# Designing a minibinder against the UPF2 MIF4G domain

Target, the MIF4G domain of Arabidopsis thaliana Regulator of nonsense transcripts UPF2: TAVIKKLKQINEEQREGLMDDLRGVNLSKFVSEAVTAICEAKLKSSDIQAAVQICSLLHQRYKEFSASLTQGLLKVFFPGKSAEDLEADKNSKAMKKRSTLKLLLELYYVGVIEDSNIFINIIKDLTSVEQLKDRDTTQTNLTLLTSFARQGRIFLGLPISGQDEDFFKGLDVTADQKKSFKKAFNTYYDALADLLQSEHKLLL

Starting minibinder, 86 residues: MTINEKIEAFLEEVEGYGASLPAGAKSEELRELAEAGKKLYEEAQREIPNAKDPKELEELADFAMYNVERLIDAADLIEWRQAEAQ

Backbone model:
Amino acid sequence: TAVIKKLKQINEEQREGLMDDLRGVNLSKFVSEAVTAICEAKLKSSDIQAAVQICSLLHQRYKEFSASLTQGLLKVFFPGKSAEDLEADKNSKAMKKRSTLKLLLELYYVGVIEDSNIFINIIKDLTSVEQLKDRDTTQTNLTLLTSFARQGRIFLGLPISGQDEDFFKGLDVTADQKKSFKKAFNTYYDALADLLQSEHKLLL
Amino acid sequence: MTINEKIEAFLEEVEGYGASLPAGAKSEELRELAEAGKKLYEEAQREIPNAKDPKELEELADFAMYNVERLIDAADLIEWRQAEAQ
């Protein structure tokens, strides 16, 4: 119980202590509670690596952890028709989406998440033409696509150098997958550019 | 100007770039704005203990850093697309 409360507050400064606590307890009956706590955590960019290490430890110890965590994190992007969305602050929602995308990517790179199709689904959703109608949604989606281009550059076939080469060494991103991601990404940017050009002509 | 007001001005400037990011922003401009936002974040962290409403300032600072990181991501993307066009 106490350790699960600490999972809601993952940060780099307390990472080693939390890792020690997790090694000292048996959470086999509380995997879903641990997943929920991690999904609710407010993660700054500086805390993502701590979250990855904690998730890696839990994945090694509890067979169902990875699948449950992946499902929980994906609810940020695909929440379903759960009716009672509180009127949550849209800035907080945007920040949560970005941190969750970064966490999902890093978990994929270390092998906690093995299914790259989740990213195809996220990108297809973000690049839906229907979403170009709402300016706030377009701005949030552009932010997420831009973060994906930087953090998920292996999916786009971008150069990987230095220490990054070791991180990506075992990953099997096929040429067909890279082509699909690059096409979806460039199609979105072309559609956005056409929209902005149309708005400019209306002002002239 | 209070630190809250400085951050709000920064956020308004970032909003002005939001709709045009793929079309015309120069990566150097985004990095300069990101650096300015980073300095405001650091000032806010120092002022939180003495703030009239520390929770409000903390939330503003967090959102400022979100926008700093967003500017850096966009600058990287612009530079990548320019290198591809080589």

The site is mostly helical. Target K44, R98, R150 and K182 supply positive charge, target T143, T146 and S147 offer hydroxyl groups, and target M95, L142, F185, Y189, L192 and L196 provide nonpolar surface. The binder lays helix 3 across this site and also reaches it with the loop around its residue 22.

Every structure and effect on binding described here is computed by a model that predicts and rates the interface, and none is measured. Each design is made from, and compared with, the best one so far, called the parent sequence.

## 1. Y66→V + E69→Q + D73→W

Q: What does Y66→V + E69→Q + D73→W do in helix 3?

A: Predicted affinity is far lower, and the binder cannot be placed reliably. In the parent sequence, Y66 rests against target A94, M95, R98 and T143, E69 pairs with target R98, and D73 pairs with target R98 and R150. Removing an aromatic ring and two negative charges plausibly undermines this patch, though no single change can be blamed.

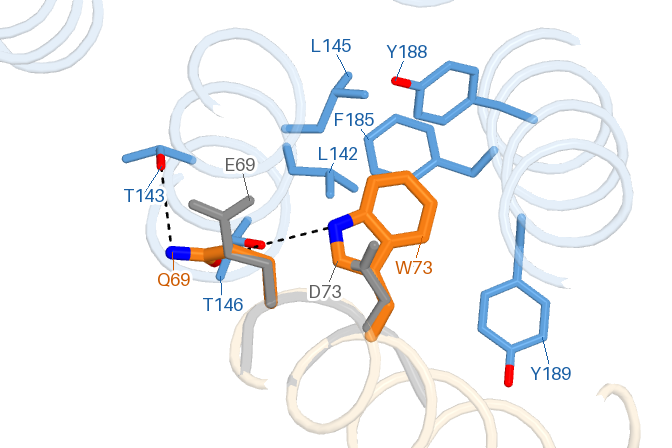
D73→W and E69→Q, with the parent binder laid onto the new pose, old side chains in gray, new ones in orange, and target residues including L142, T146 and Y189 in blue. Each close-up shows one of several predicted models, with close polar atoms joined by dashes; the text goes by what most predictions agree on, which may be fewer bonds.

## 2. F63→I

Q: How does F63→I, earlier in helix 3, fare?

A: It ranks lower. Binder F63 lies against target N91 and M95, whereas isoleucine hardly reaches either. The shorter, branched side chain probably cannot cover this surface as a flat ring does.

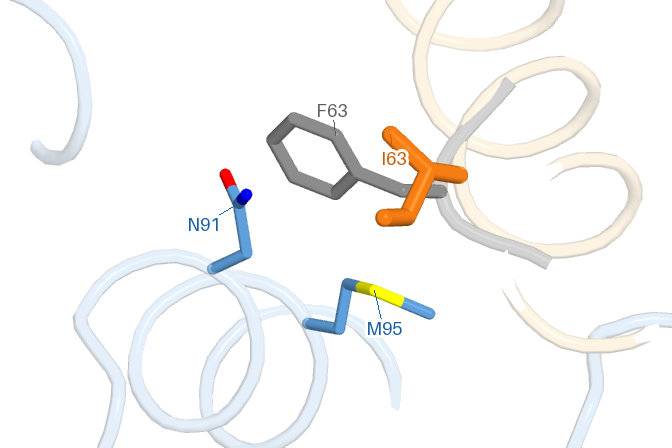
F63→I beside target N91 and M95.

## 3. F63→I + D73→W

Q: What happens with F63→I + D73→W?

A: The design is a far poorer predicted binder, with no dependable bound arrangement. F63→I alone costs less, which implicates D73→W. Tryptophan removes the charge facing target R98 and R150 and may be too bulky for the space beside target T146 and S147.

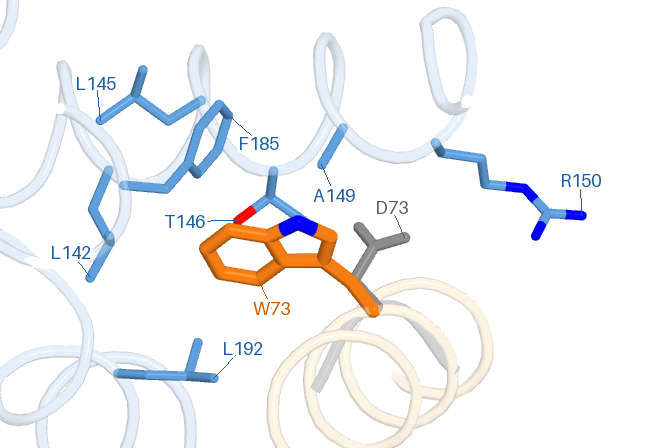
D73→W with the parent binder overlaid on the new pose, near target T146, R150 and F185.

## 4. F63→Y

Q: What is the effect of F63→Y?

A: It is predicted to be neutral and is not kept. Tyrosine preserves the packing against target N91 and M95 and adds a hydrogen bond to N91. Together with design 2, this suggests that the ring matters and the hydroxyl adds little.

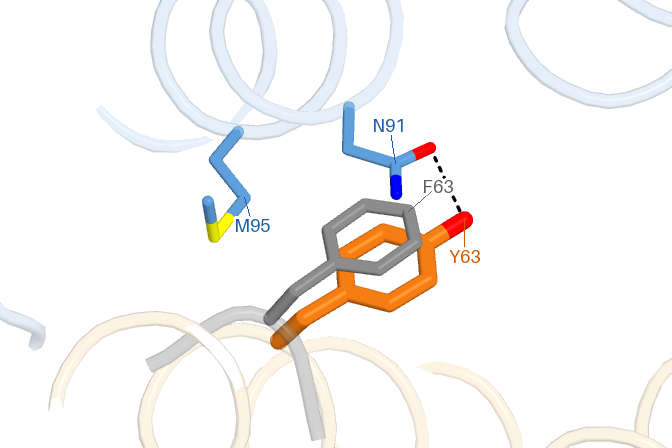
F63→Y beside target N91 and M95.

## 5. A19→D + R70→K + W80→N

Q: How does A19→D + R70→K + W80→N, spanning the loop and helix 3, compare?

A: Predicted affinity is lower, and the binder shifts. Its D19 gains a hydrogen bond to target Q139, but K70 lacks the one arginine makes to target T143, and N80 gives up tryptophan's contact with target L158. Either loss could contribute, as could the new charge in the loop.

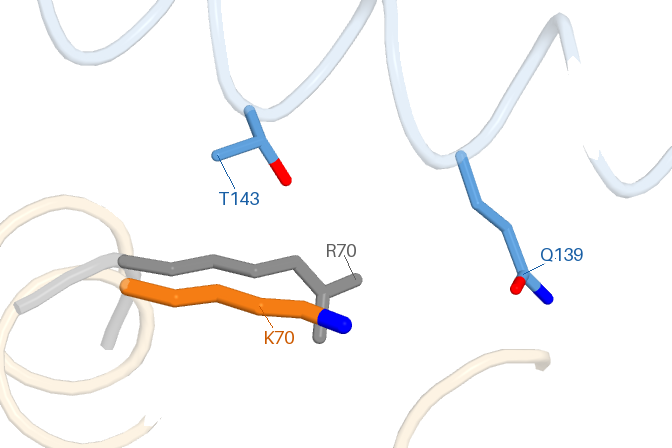
R70→K near target Q139 and T143.

## 6. W80→V + E84→R

Q: What follows from W80→V + E84→R at the end of helix 3?

A: The pair is predicted to be deleterious. Binder V80 touches target R153 and Y189, while R84 takes over the contact with target L158. The salt bridge from binder E84 to target K182 disappears. Reversing a charge near a basic surface may be costly, but that effect cannot be separated from losing the tryptophan.

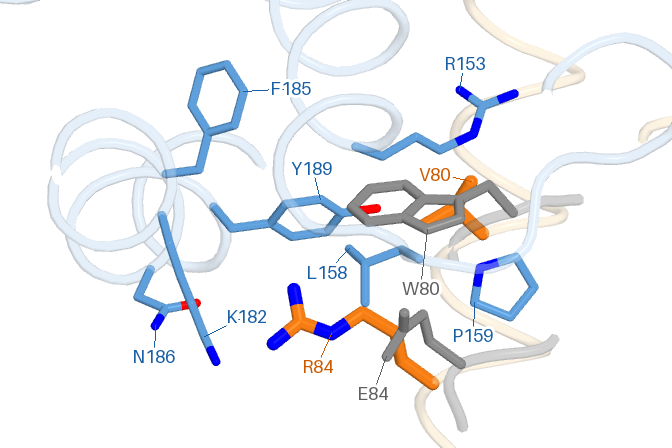
W80→V and E84→R among target R153, L158, K182 and Y189.

## 7. R70→L

Q: Where does R70→L, midway along helix 3, rank?

A: It ranks higher and becomes the parent sequence. Leucine still sits against target T143 but cannot hydrogen-bond to it, so that bond seems dispensable here. No new contact appears to explain the gain.

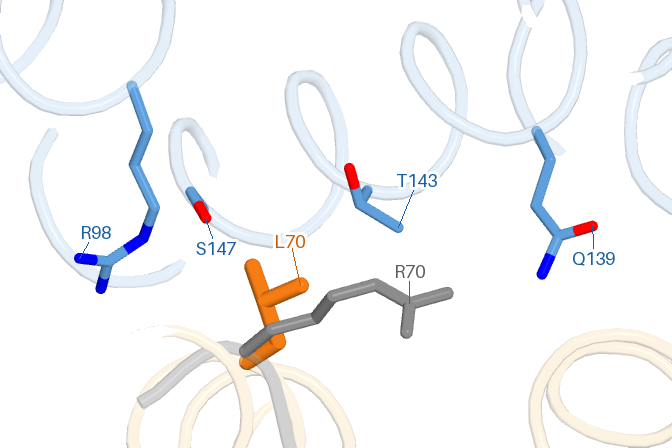
R70→L near target R98, Q139, T143 and S147.

## 8. G18→N + D73→H + A74→H

Q: What does G18→N + D73→H + A74→H do to the loop and helix 3 interface?

A: It is predicted to be severely damaging, leaving the binder's placement uncertain. Binder G18 and A74 only graze target Q139 and T146, respectively, whereas D73 bridges target R98 and R150. Losing that aspartate is again a likely cause, although the larger residues at 18 and 74 may also crowd the interface.

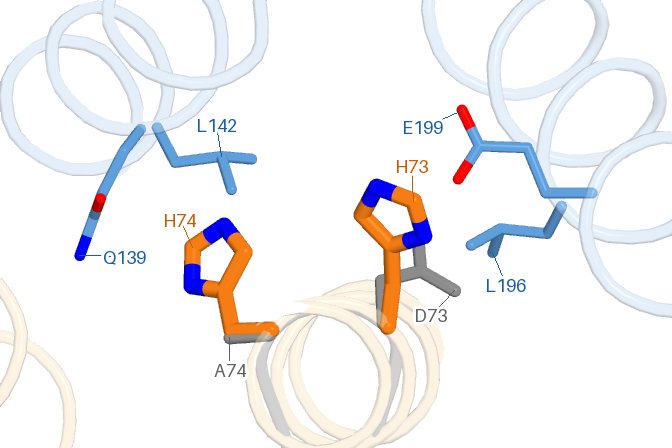
D73→H and A74→H with the parent binder superimposed on the new pose, near target Q139, L142, L196 and E199.

## 9. A23→F + L70→R

Q: How does A23→F + L70→R, a loop change plus a reversion, fare?

A: It ranks slightly lower. Binder A23 scarcely meets the target, while F23 lies against target L142, Y189, L192, A193 and L196. Binder R70 regains its hydrogen bond to target T143. Given design 7, the reversion may mask a benefit from the new nonpolar packing.

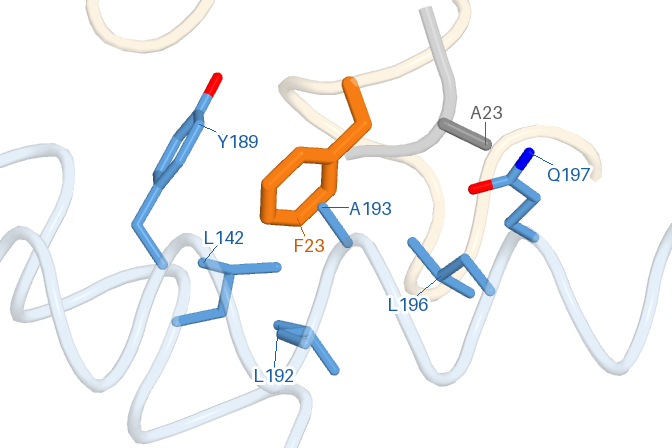
A23→F among target L142, Y189, L192, A193 and L196.

## 10. A23→F + L70→R + L77→F

Q: What is the result of A23→F + L70→R + L77→F?

A: This is a better predicted binder, and all three changes enter the parent sequence. Only L77→F, in helix 3, distinguishes it from design 9, so that change is favorable in this background. Leucine and phenylalanine both touch target T146, F185 and Y189, but the larger ring presumably fits this partly aromatic surface more fully.

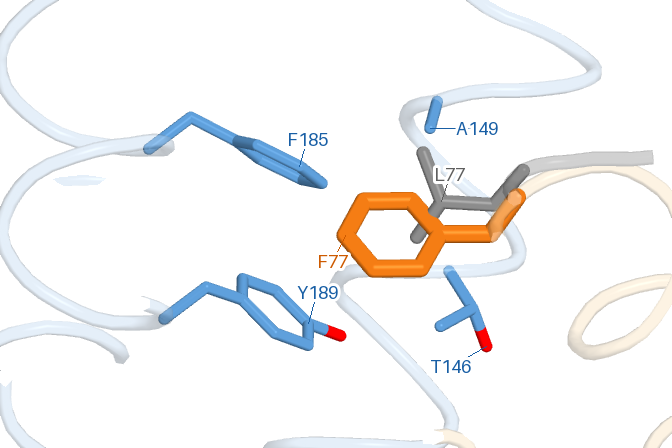
L77→F against target T146, A149, F185 and Y189.

## 11. F63→E + E69→W + R70→S

Q: How does helix 3 respond to F63→E + E69→W + R70→S?

A: The design ranks far lower, and no trustworthy complex emerges. The changes remove the ring on target M95, an acid paired with target R98, and the long side chain on target T143. Designs 2 and 4 suggest that the ring accounts for part of the loss.

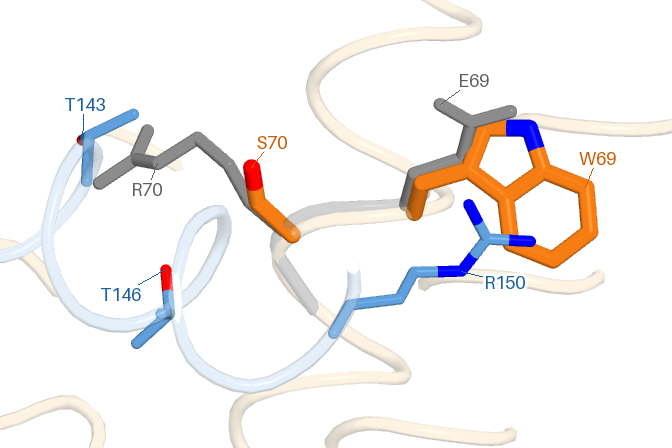
E69→W and R70→S with the parent binder laid onto the new pose, near target T143, T146 and R150.

## 12. A19→I + P22→V

Q: What does A19→I + P22→V do in the loop?

A: Predicted affinity is slightly higher, making this the parent sequence. Binder I19 settles against target L196, which alanine only brushes. Binder V22 trades proline's contact with target T146 for one with L142, and its backbone hydrogen-bonds to target Y189. Binder F23 meanwhile loses target L142, which may help explain the small size of the joint gain.

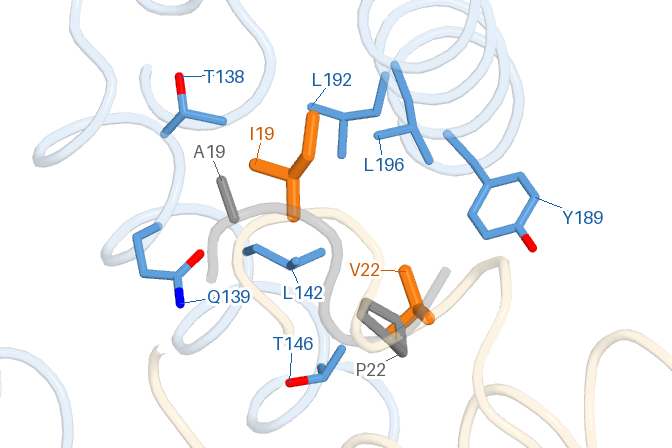
A19→I and P22→V near target L142, T146, Y189 and L196.

## 13. W80→L

Q: How does W80→L, late in helix 3, compare?

A: It is predicted to be tolerated, but is not adopted. Tryptophan covers target A149, R150 and L158, and leucine retains only L158. That contact may suffice: asparagine and valine both lack it in lower-ranking designs, though neither is tested alone.

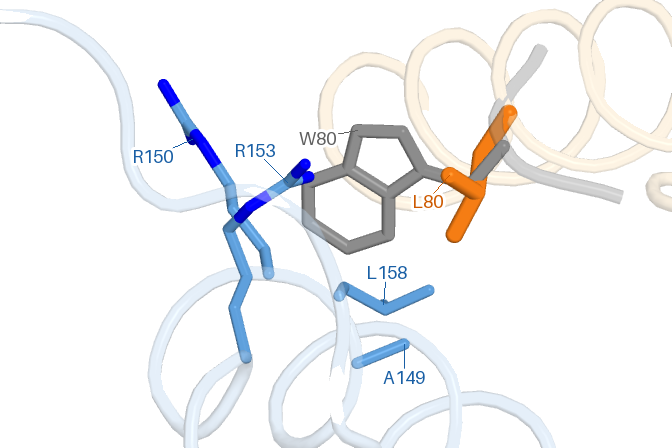
W80→L beside target A149, R150, R153 and L158.

## 14. F23→A + R70→K + R81→M

Q: What comes of F23→A + R70→K + R81→M?

A: The result is a poorer predicted binder. Alanine largely vacates the patch formed by target Y189, L192, A193 and L196. Binder K70 and M81 lose hydrogen bonds to target T143 and N186, respectively, and binder F77 loses contact with target F185 and Y189. Reduced nonpolar packing is a plausible cause, but the changes are confounded.

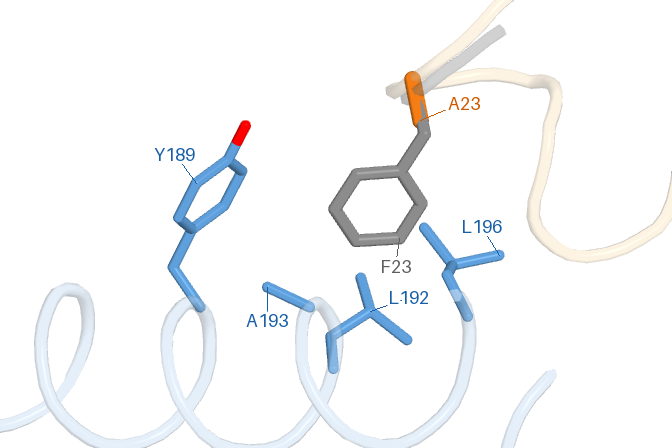
F23→A facing target Y189, L192, A193 and L196.

## 15. I19→F

Q: Where does the loop change I19→F rank?

A: It ranks about level, so isoleucine stays. Phenylalanine keeps target L196 and also reaches target R135, T138, Q139 and L142. Elsewhere, binder F77 loses target F185 and binder R81 loses target Y189, possibly offsetting the broader loop contact.

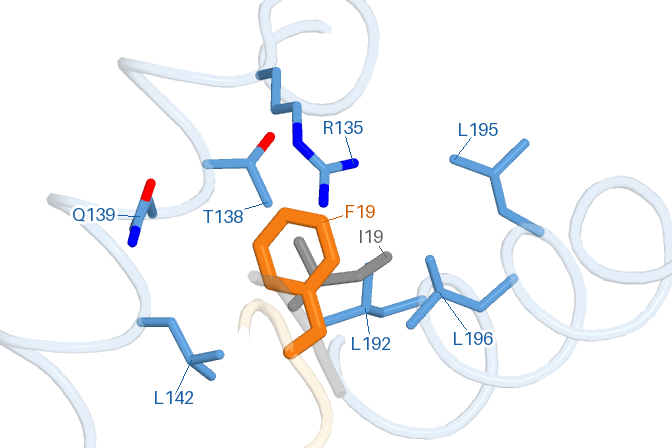
I19→F among target R135, T138, Q139, L142 and L196.

## 16. R81→M

Q: What does R81→M, in helix 3, do alone?

A: Predicted affinity is essentially unchanged, and arginine is retained. Methionine gives up both the hydrogen bond to target N186 and the packing against target Y189, so these appear to contribute little. The decline in design 14 therefore more likely involves F23→A, R70→K or both.

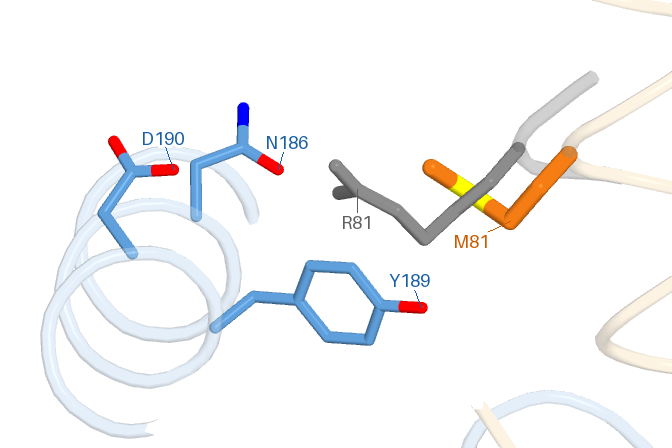
R81→M near target N186, Y189 and D190.

## 17. D62→V

Q: What is the effect of D62→V, early in helix 3?

A: The change is predicted to be neutral and is not carried forward. The salt bridge to target K44 vanishes, and valine merely skims target M95. This charge pair lies toward the interface's edge, where water may weaken its contribution.

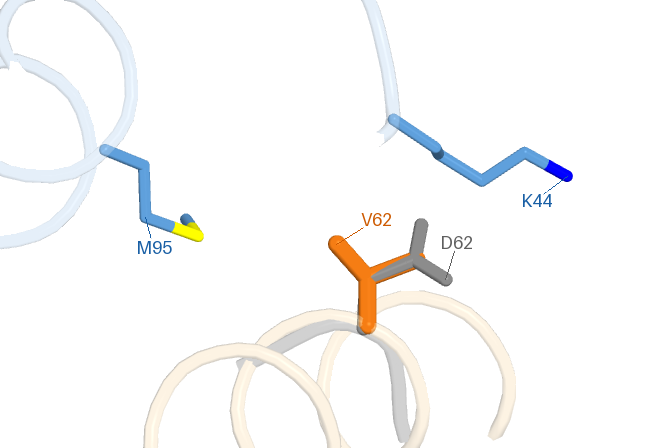
D62→V near target K44 and M95.

## 18. R81→F

Q: How does R81→F fare?

A: It ranks alongside the parent sequence, which stands. Phenylalanine lies against target F185 and Y189 but forgoes the hydrogen bond to target N186. Since arginine, methionine and phenylalanine perform alike, binder position 81 seems permissive.

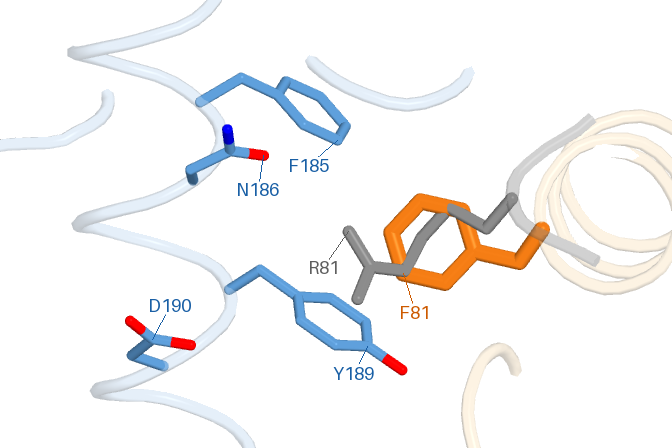
R81→F beside target F185, N186 and Y189.

## 19. E15→S + D73→S

Q: What happens with E15→S + D73→S, in helices 1 and 3?

A: Predicted affinity is lower. Binder E15 has only marginal contact with target Q139, and S15 has no stable partner. Binder S73 stays against target T146 but loses S147, and it replaces the salt bridge to target R98 with a hydrogen bond. The lost charge at 73 is the likelier cause, although it is not isolated.

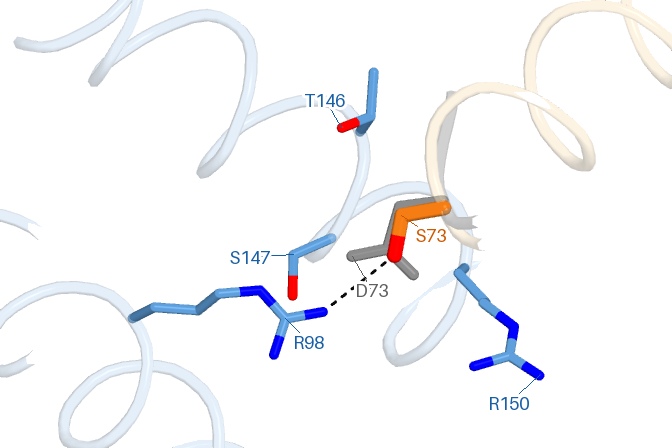
D73→S among target R98, T146, S147 and R150.

## What this target wants from a binder

The best overall is design 12, which ranks far higher than the start and carries A19→I + P22→V + A23→F + L77→F: MTINEKIEAFLEEVEGYGISLVFGAKSEELRELAEAGKKLYEEAQREIPNAKDPKELEELADFAMYNVERLIDAADFIEWRQAEAQ

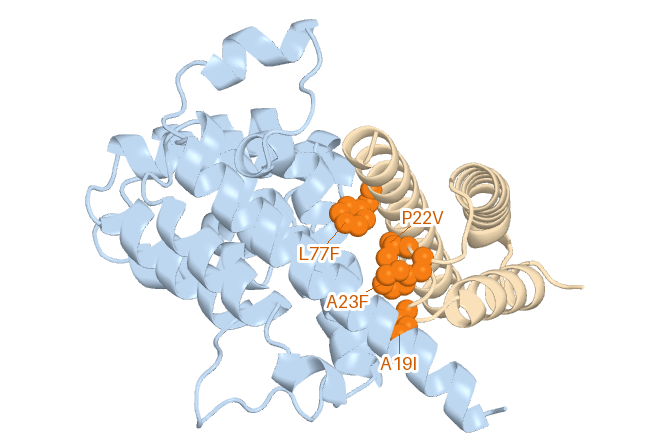
The final complex, with the target pale blue, the binder pale orange, and side chains that differ from the start as orange spheres.

The predictions favor a helix with acids facing the target's basic center and aromatic rings on either side. Binder E69 and D73 pair with target R98, and every design replacing either ranks lower, always alongside other changes. Binder position 63 favors phenylalanine or tyrosine against target M95, and position 77 favors phenylalanine over leucine against target F185 and Y189. Binder Y66, D76 and E84 also make contacts, but their individual worth is untested.

In the binder's loop, the predictions favor nonpolar I19, V22 and F23 as a group, covering target L142, Y189, L192 and L196. Binder position 80 accepts tryptophan or leucine, while 62 and 81 tolerate losing their charge. At binder position 70, leucine outranks arginine in the one direct comparison, although the best design retains arginine.

The predictions argue against losing the ring at 63, and against combinations that shrink F23 to alanine, put valine or asparagine at 80, or reverse the charge at 84. The largest predicted losses all come in designs that put a bulky ring in place of the binder's acid at 69 or 73.